Scientist: The target is a DUF4145 domain-containing protein from Xanthomonadaceae: MNNSSGDFDATARATNSTIVYEYPKGKSLEAPANISVAVKRAFLQGVDNARRGHHDAAASMFRKAIDVATRELDSKLAEKNLAPRIDLLAAAGRLTQDLKEWAHLIRLDGNHGAHDDEELTTAEIEQLHAFTELFLTYTFTLPAQVKARKDAALQE

The starting design is a 68-residue minibinder: LDAYFALLELLGVDEDDASSDVARWAIAQLIALDRRIRFQKRKFRGILRRRRRRRRGSGRRRRRRRRR

This is the structural model for those sequences.
């Protein structure tokens, strides 16, 4: 019985802190494809908080998702604050005007709960969720799928 | 139309690809999402109107002349 006699509580503690994050992985279908693990985690935390009615936390996580995502779009801009980073990405042709506006909306509303007494409404959170999903889809998911299709065409 | 060209360029589809299977696939994806885009833009206008009402209702003092 040597395997079961050692650090049973220590094994359960370490397993609990690690395995808990692995079990929710079955919800990966709720996030856009072809985004990094860090972006996906922030986005899904936003969705979960929104479903639980934690609107300020959801907005903060959607802002976090955009923050990580825009650093990944151009690592040379990663040290800049989020606001100028969004503007520079758009000036470089990496964001359309709509995507720039959505990113700024997510940035501003993601700060809202830290500074205001008024909580974001359910409608505002649903909007942030949708804009974040669309932003990630246009900036990561679809470009990655276009590249994969162009690469497959070249292998013919 | 102009929005589609910008989105296609963002996706990595340039004008040389315009008749390819890749471009047709990308256009189909943009069409499938366009319904969501229009819906979200309409809701966004409603959100802006409500934010203006909240700002107006929070009270605003006018200063005639204060700086000297």

Where does it sit?

Colleague: Its two helices lie across a largely helical surface. The target's Trp102, Leu105, Phe131, Leu134, Tyr138 and Leu142 form a hydrophobic stretch, with Arg149 and Lys150 at one end and Asp109, Glu118 and Glu124 at the other. Residues numbered above 90 are the target's, and the rest are the binder's. All structures and outcomes here are computed and may not reflect real binding. Each variant is compared with the template, the best design so far.

Scientist: True or false: with Leu10 to Arg, the binder no longer binds as well as the starting design.

Colleague: False; it is predicted to bind better. Leu10, in the first helix, only packed against Arg94. Arginine keeps that contact and hydrogen-bonds to the Gly93 backbone, which may outweigh bringing two positive charges together. The pose also shifts, bringing Tyr4 onto Thr96 and Tyr138. This becomes the template.

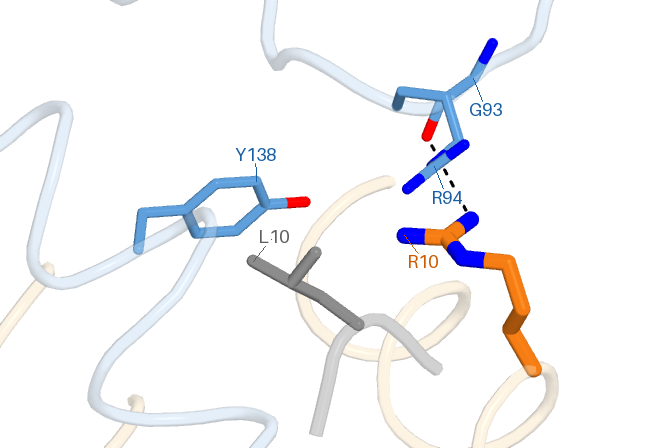
Leu10 to Arg near Gly93, Arg94 and Tyr138, with the old binder overlaid on the new pose, the old side chain gray, the new one orange and target residues blue. The close-ups each come from a single predicted structure, whose polar contacts are dashed; the text counts only contacts that most of the models share.

Scientist: Can I order Leu7 to Phe, Asp34 to Leu and Arg45 to Phe without worrying about losing binding?

Colleague: Predicted binding holds steady. Phe7 reaches beyond Tyr138 to Leu142 and Pro143, and in the second helix Leu34 and Phe45 newly meet Tyr138 and Leu105. But Tyr4's contacts and the Arg36 salt bridge to Glu133 disappear, perhaps offsetting the gains. The template stays.

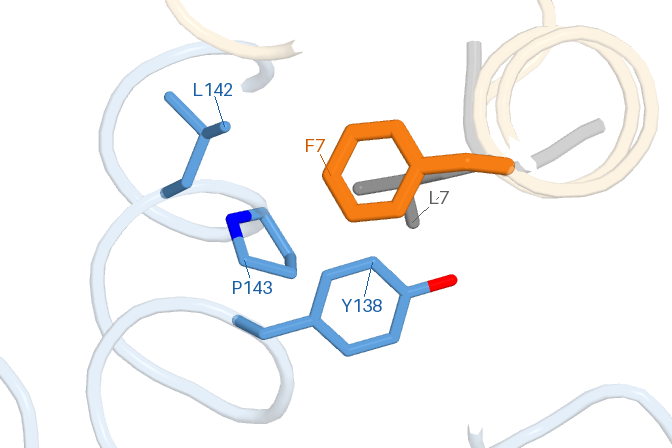
Leu7 to Phe beside Tyr138, Leu142 and Pro143.

Scientist: Is Val13 to Phe tolerated without loss of affinity?

Colleague: Yes, with predicted affinity about unchanged. This loop residue only grazed Val146 and Lys150, and the larger ring packs against both. Ala3 and Tyr4 lose their contacts, though, and the edit isn't kept.

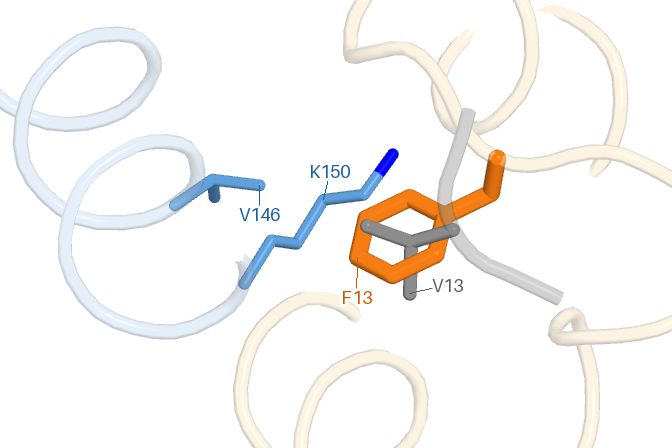
Val13 to Phe beside Val146 and Lys150.

Scientist: I'm curious whether Arg10 to Asn, Ile37 to Leu and Arg55 to Asn leave the target bound more firmly.

Colleague: No, less firmly in the prediction. Asn10 keeps the Gly93 hydrogen bond but loses the packing on Arg94. Leu37, in the second helix, retains Leu134 but gives up Asp98 and Trp102, and the pose shifts. Position 55 has no steady contact either way. Either packing loss could matter, and we keep the template.

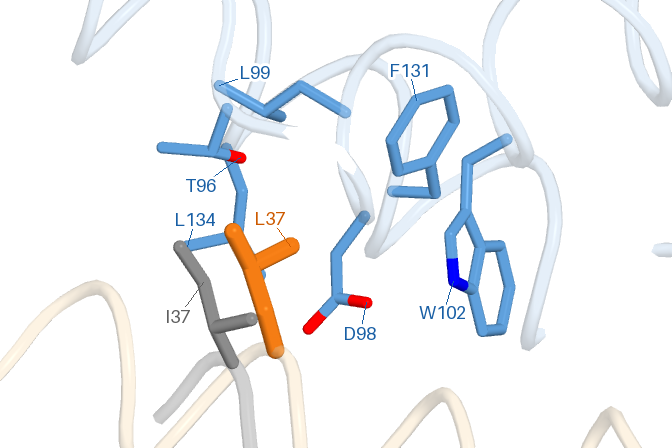
Ile37 to Leu among target residues including Asp98, Trp102 and Leu134.

Scientist: What are Leu7 to Phe, Phe44 to Met and Arg67 to Leu likely to do to binding?

Colleague: The prediction is that they enhance it. Phe7 again spans Tyr138, Leu142 and Pro143. Flexible Met44, in the second helix, keeps Leu105 and Gln127 while trading Phe131 for Trp102. Position 67, in the tail, makes no steady contact. Better hydrophobic fit is plausible, but no single edit can take the credit. All three enter the template.

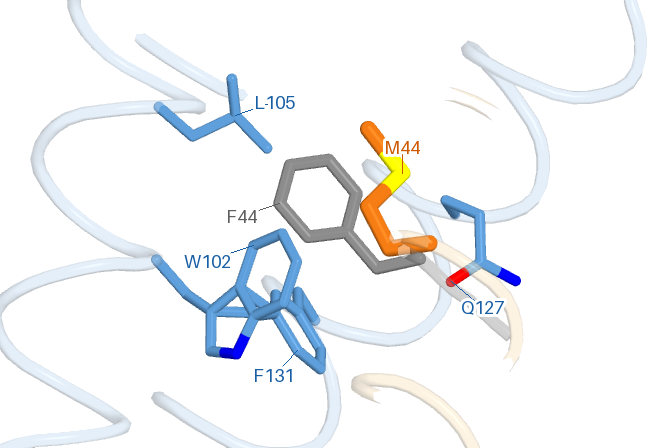
Phe44 to Met among Trp102, Leu105, Gln127 and Phe131.

Scientist: True or false: with Phe7 to Leu, Leu11 to Asp and Trp25 to Gln, the binder no longer binds as well as the template.

Colleague: True, predicted binding is far worse, and the binder can't be placed reliably. In the template, Leu11 packs on Pro143 and Val146, and the second helix's Trp25 covers Leu142, Gln145, Val146 and Arg149. Shrinking two aromatics and adding a charge may together strip this patch of its cover. None is kept.

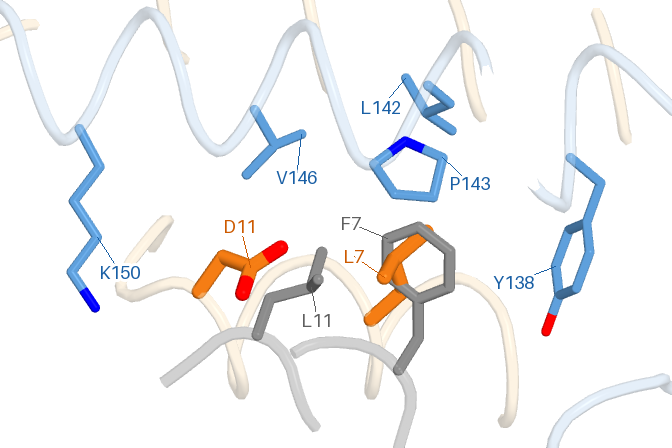
Phe7 to Leu and Leu11 to Asp near Tyr138, Leu142, Pro143, Val146 and Lys150.

Scientist: Can I order Arg10 to Val, Ala26 to Leu and Arg55 to Lys without losing binding?

Colleague: No, binding is expected to drop sharply. Val10 loses both Gly93 and Arg94, and Lys55 loses a faint contact with Glu118. Leu26, in the second helix, packs on Val146, but the pose shifts and Trp25 and Leu30 leave Leu142. Losing arginine's reach is a possible cause, though crowding by Leu26 could contribute. The template stands.

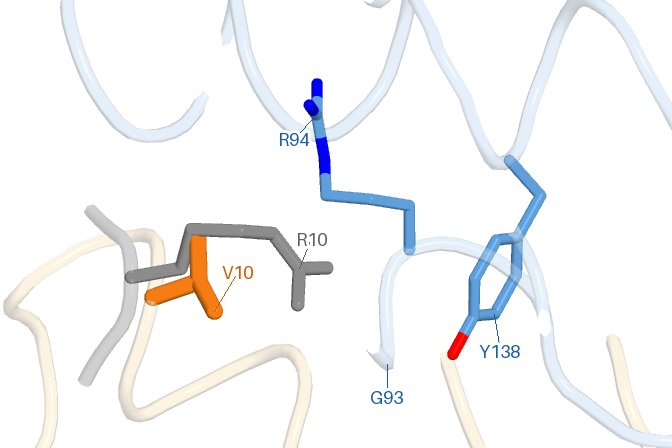
Arg10 to Val near Gly93, Arg94 and Tyr138.

Scientist: Are Leu33 to Trp, Arg55 to Asn and Ser58 to Pro tolerated?

Colleague: Yes, modelled affinity is about the same. Trp33, in the second helix, keeps Leu134, Thr137 and Tyr138, adds Thr96 and Leu99, and hydrogen-bonds to the Leu134 backbone. The other two positions at most brush Glu118. Trp25 and Leu30 lose Leu142, so the bulk may simply trade one contact for another. These aren't carried forward.

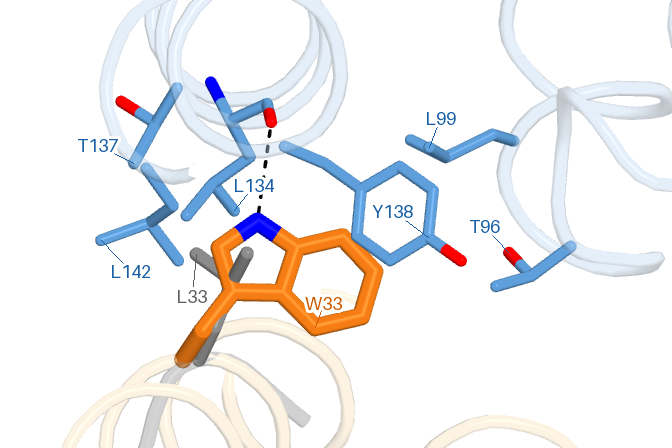
Leu33 to Trp among Thr96, Leu99, Leu134, Thr137, Tyr138 and Leu142.

Scientist: I'd appreciate your insight on whether Gln40 to Glu holds the target more firmly.

Colleague: No, about as firmly, by the prediction. This second-helix position still hydrogen-bonds to Gln127 and packs on Ala130 and Phe131, now adding Trp102. Glutamate has a similar shape and can also accept a hydrogen bond, which may explain the tie. Gln40 stays.

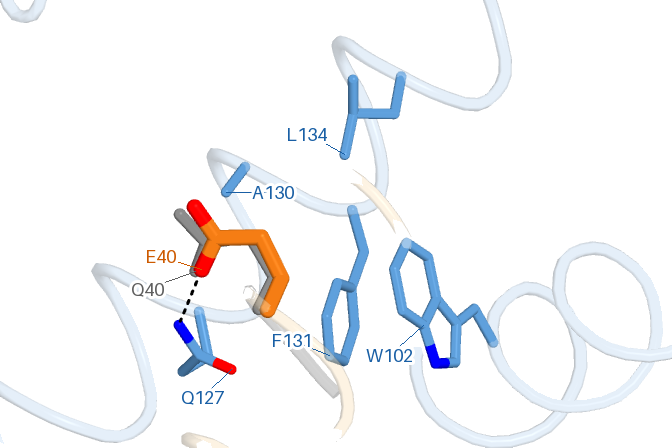
Gln40 to Glu among Trp102, Gln127, Ala130, Phe131 and Leu134.

Scientist: What's Arg55 to Asn likely to do alone?

Colleague: Likely nothing to predicted binding. Both residues merely skim Glu118 from late in the second helix, so the charge seems dispensable. The template is unchanged.

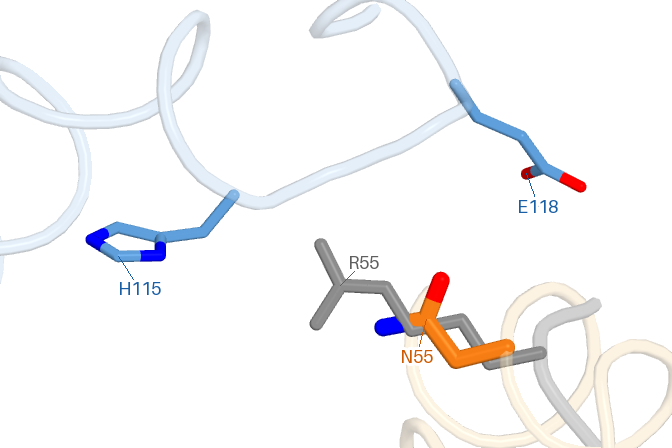
Arg55 to Asn near His115 and Glu118.

Scientist: True or false: with Arg10 to Thr, the binder no longer binds as well.

Colleague: True, it is predicted to bind far less well. Threonine hardly reaches Gly93, and both the hydrogen bond and the Arg94 packing are gone. This edit isolates position 10, and suggests that a long hydrogen-bond donor matters more here than avoiding like charges. Arg10 stays.

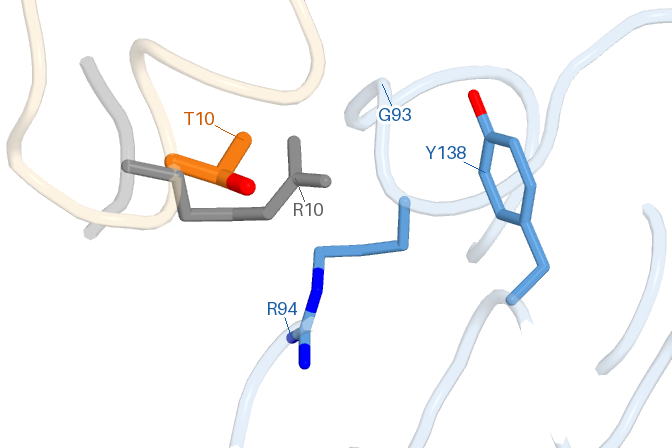
Arg10 to Thr near Gly93, Arg94 and Tyr138.

Scientist: Can I order Leu11 to Asn without worrying?

Colleague: Predicted binding improves. At this first-helix position, asparagine gives up Val146 but keeps Pro143 and the backbone hydrogen bond to Lys150. Tyr4 regains Thr96 and Tyr138, and Ala6 meets Gly93, although contacts with Leu142 and Thr137 are lost. The first helix may seat better, but the contacts don't settle why. This is the new template.

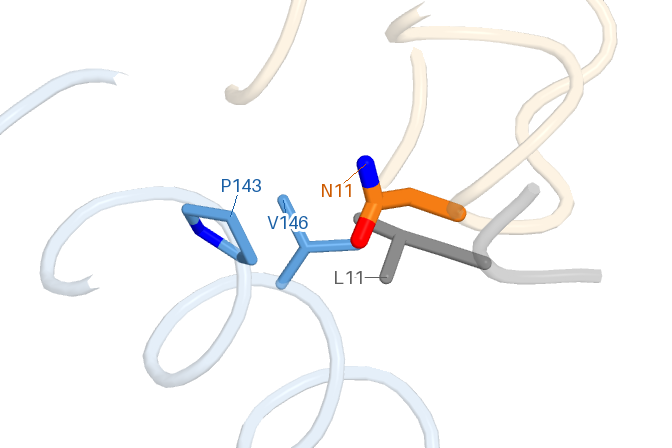
Leu11 to Asn beside Pro143 and Val146.

Scientist: Is Arg35 to Asp tolerated without loss of affinity?

Colleague: No, predicted affinity falls. Neither residue makes steady target contact from this spot in the second helix. Tyr4 and Ala6 lose their contacts, but nothing directly links that to the charge reversal. We keep Arg35.

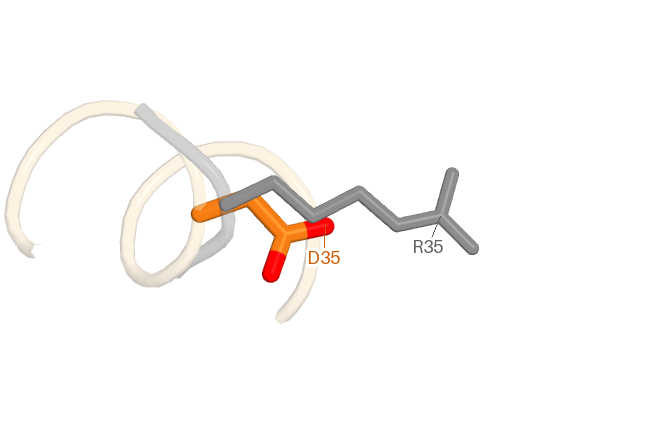
Arg35 to Asp, with no target residue close enough to be drawn.

Scientist: I wonder whether Asp34 to Leu, Gln40 to Glu and Arg63 to Ala give a firmer hold.

Colleague: No, the computed hold is much the same. Leu34 gains Tyr138, Glu40 keeps its Gln127 hydrogen bond while swapping Ala130 for Leu134, and position 63 in the tail stays uninvolved. Tyr4 loses its contacts as Trp25 regains Leu142, so the changes may balance. The template stays.

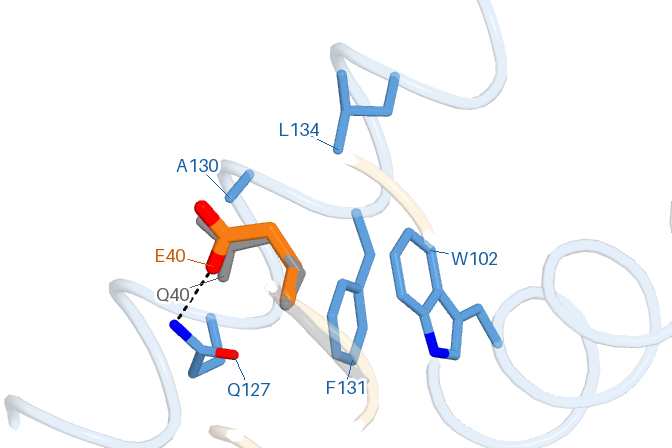
Gln40 to Glu among Trp102, Gln127, Ala130, Phe131 and Leu134, with the old binder overlaid on the new pose.

Scientist: What's Val22 to Asp likely to do?

Colleague: Very little, in the prediction. Early in the second helix, valine packed on Arg149 and Lys150. Aspartate forms a salt bridge with Arg149 but loses Lys150, apparently an even exchange. Val22 stays.

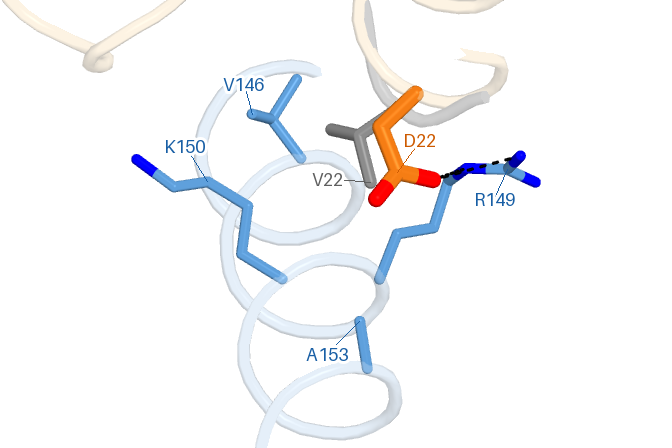
Val22 to Asp near Val146, Arg149, Lys150 and Ala153.

Scientist: True or false: with Phe39 to Arg, the binder no longer binds as well.

Colleague: False; it is expected to bind about as well. This second-helix position has no steady target contact before or after. Arg54 loses its salt bridge to Glu118 at no evident cost. The edit isn't adopted.

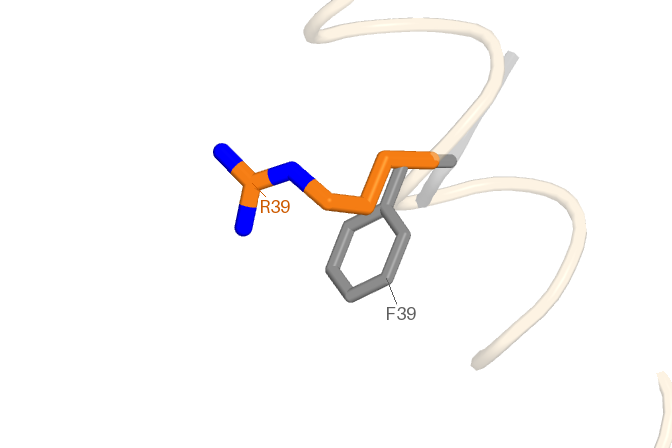
Phe39 to Arg, with no target residue close enough to be drawn.

Scientist: Which design comes out best overall?

Colleague: The one carrying Leu7 to Phe, Leu10 to Arg, Leu11 to Asn, Phe44 to Met and Arg67 to Leu. It is predicted to bind far better than the start, with a confidently modelled interface: LDAYFAFLERNGVDEDDASSDVARWAIAQLIALDRRIRFQKRKMRGILRRRRRRRRGSGRRRRRRRLR

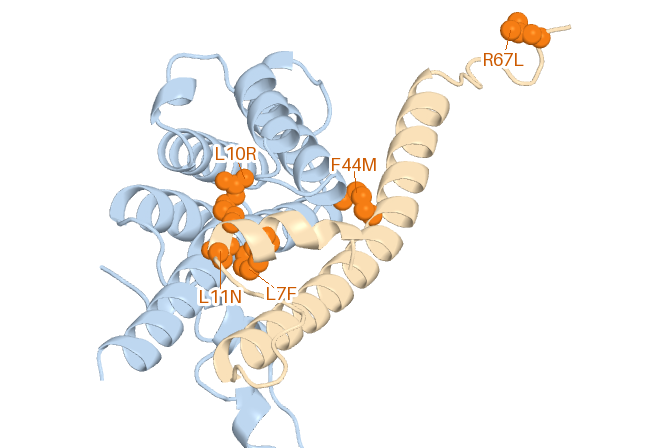
The final complex, with the target pale blue, the binder pale orange and side chains that differ from the start as orange spheres.

Scientist: So what does this target want from a binder?

Colleague: The predictions most clearly favor a long hydrogen-bond donor at position 10, where arginine packs on Arg94 and bonds to the neighboring backbone, at Ala92 in the final model. They also favor neutral, polar Asn11 over leucine beside Pro143.

The best design covers the hydrophobic stretch with aromatics at 4, 7 and 25 and with Leu30, Leu33, Ile37 and Met44, though these weren't tested singly. Position 40 can be glutamine or glutamate, bonding to Gln127. Arg36, Lys41, Arg51 and Arg54 supply positive partners for the target's acidic residues.

The predictions argue against short, branched residues at 10, aspartate at 35, and the combination of Leu7, Asp11 and Gln25. Extra bulk at 13, 33 or 34 adds contacts, but brought no predicted gain in these variants.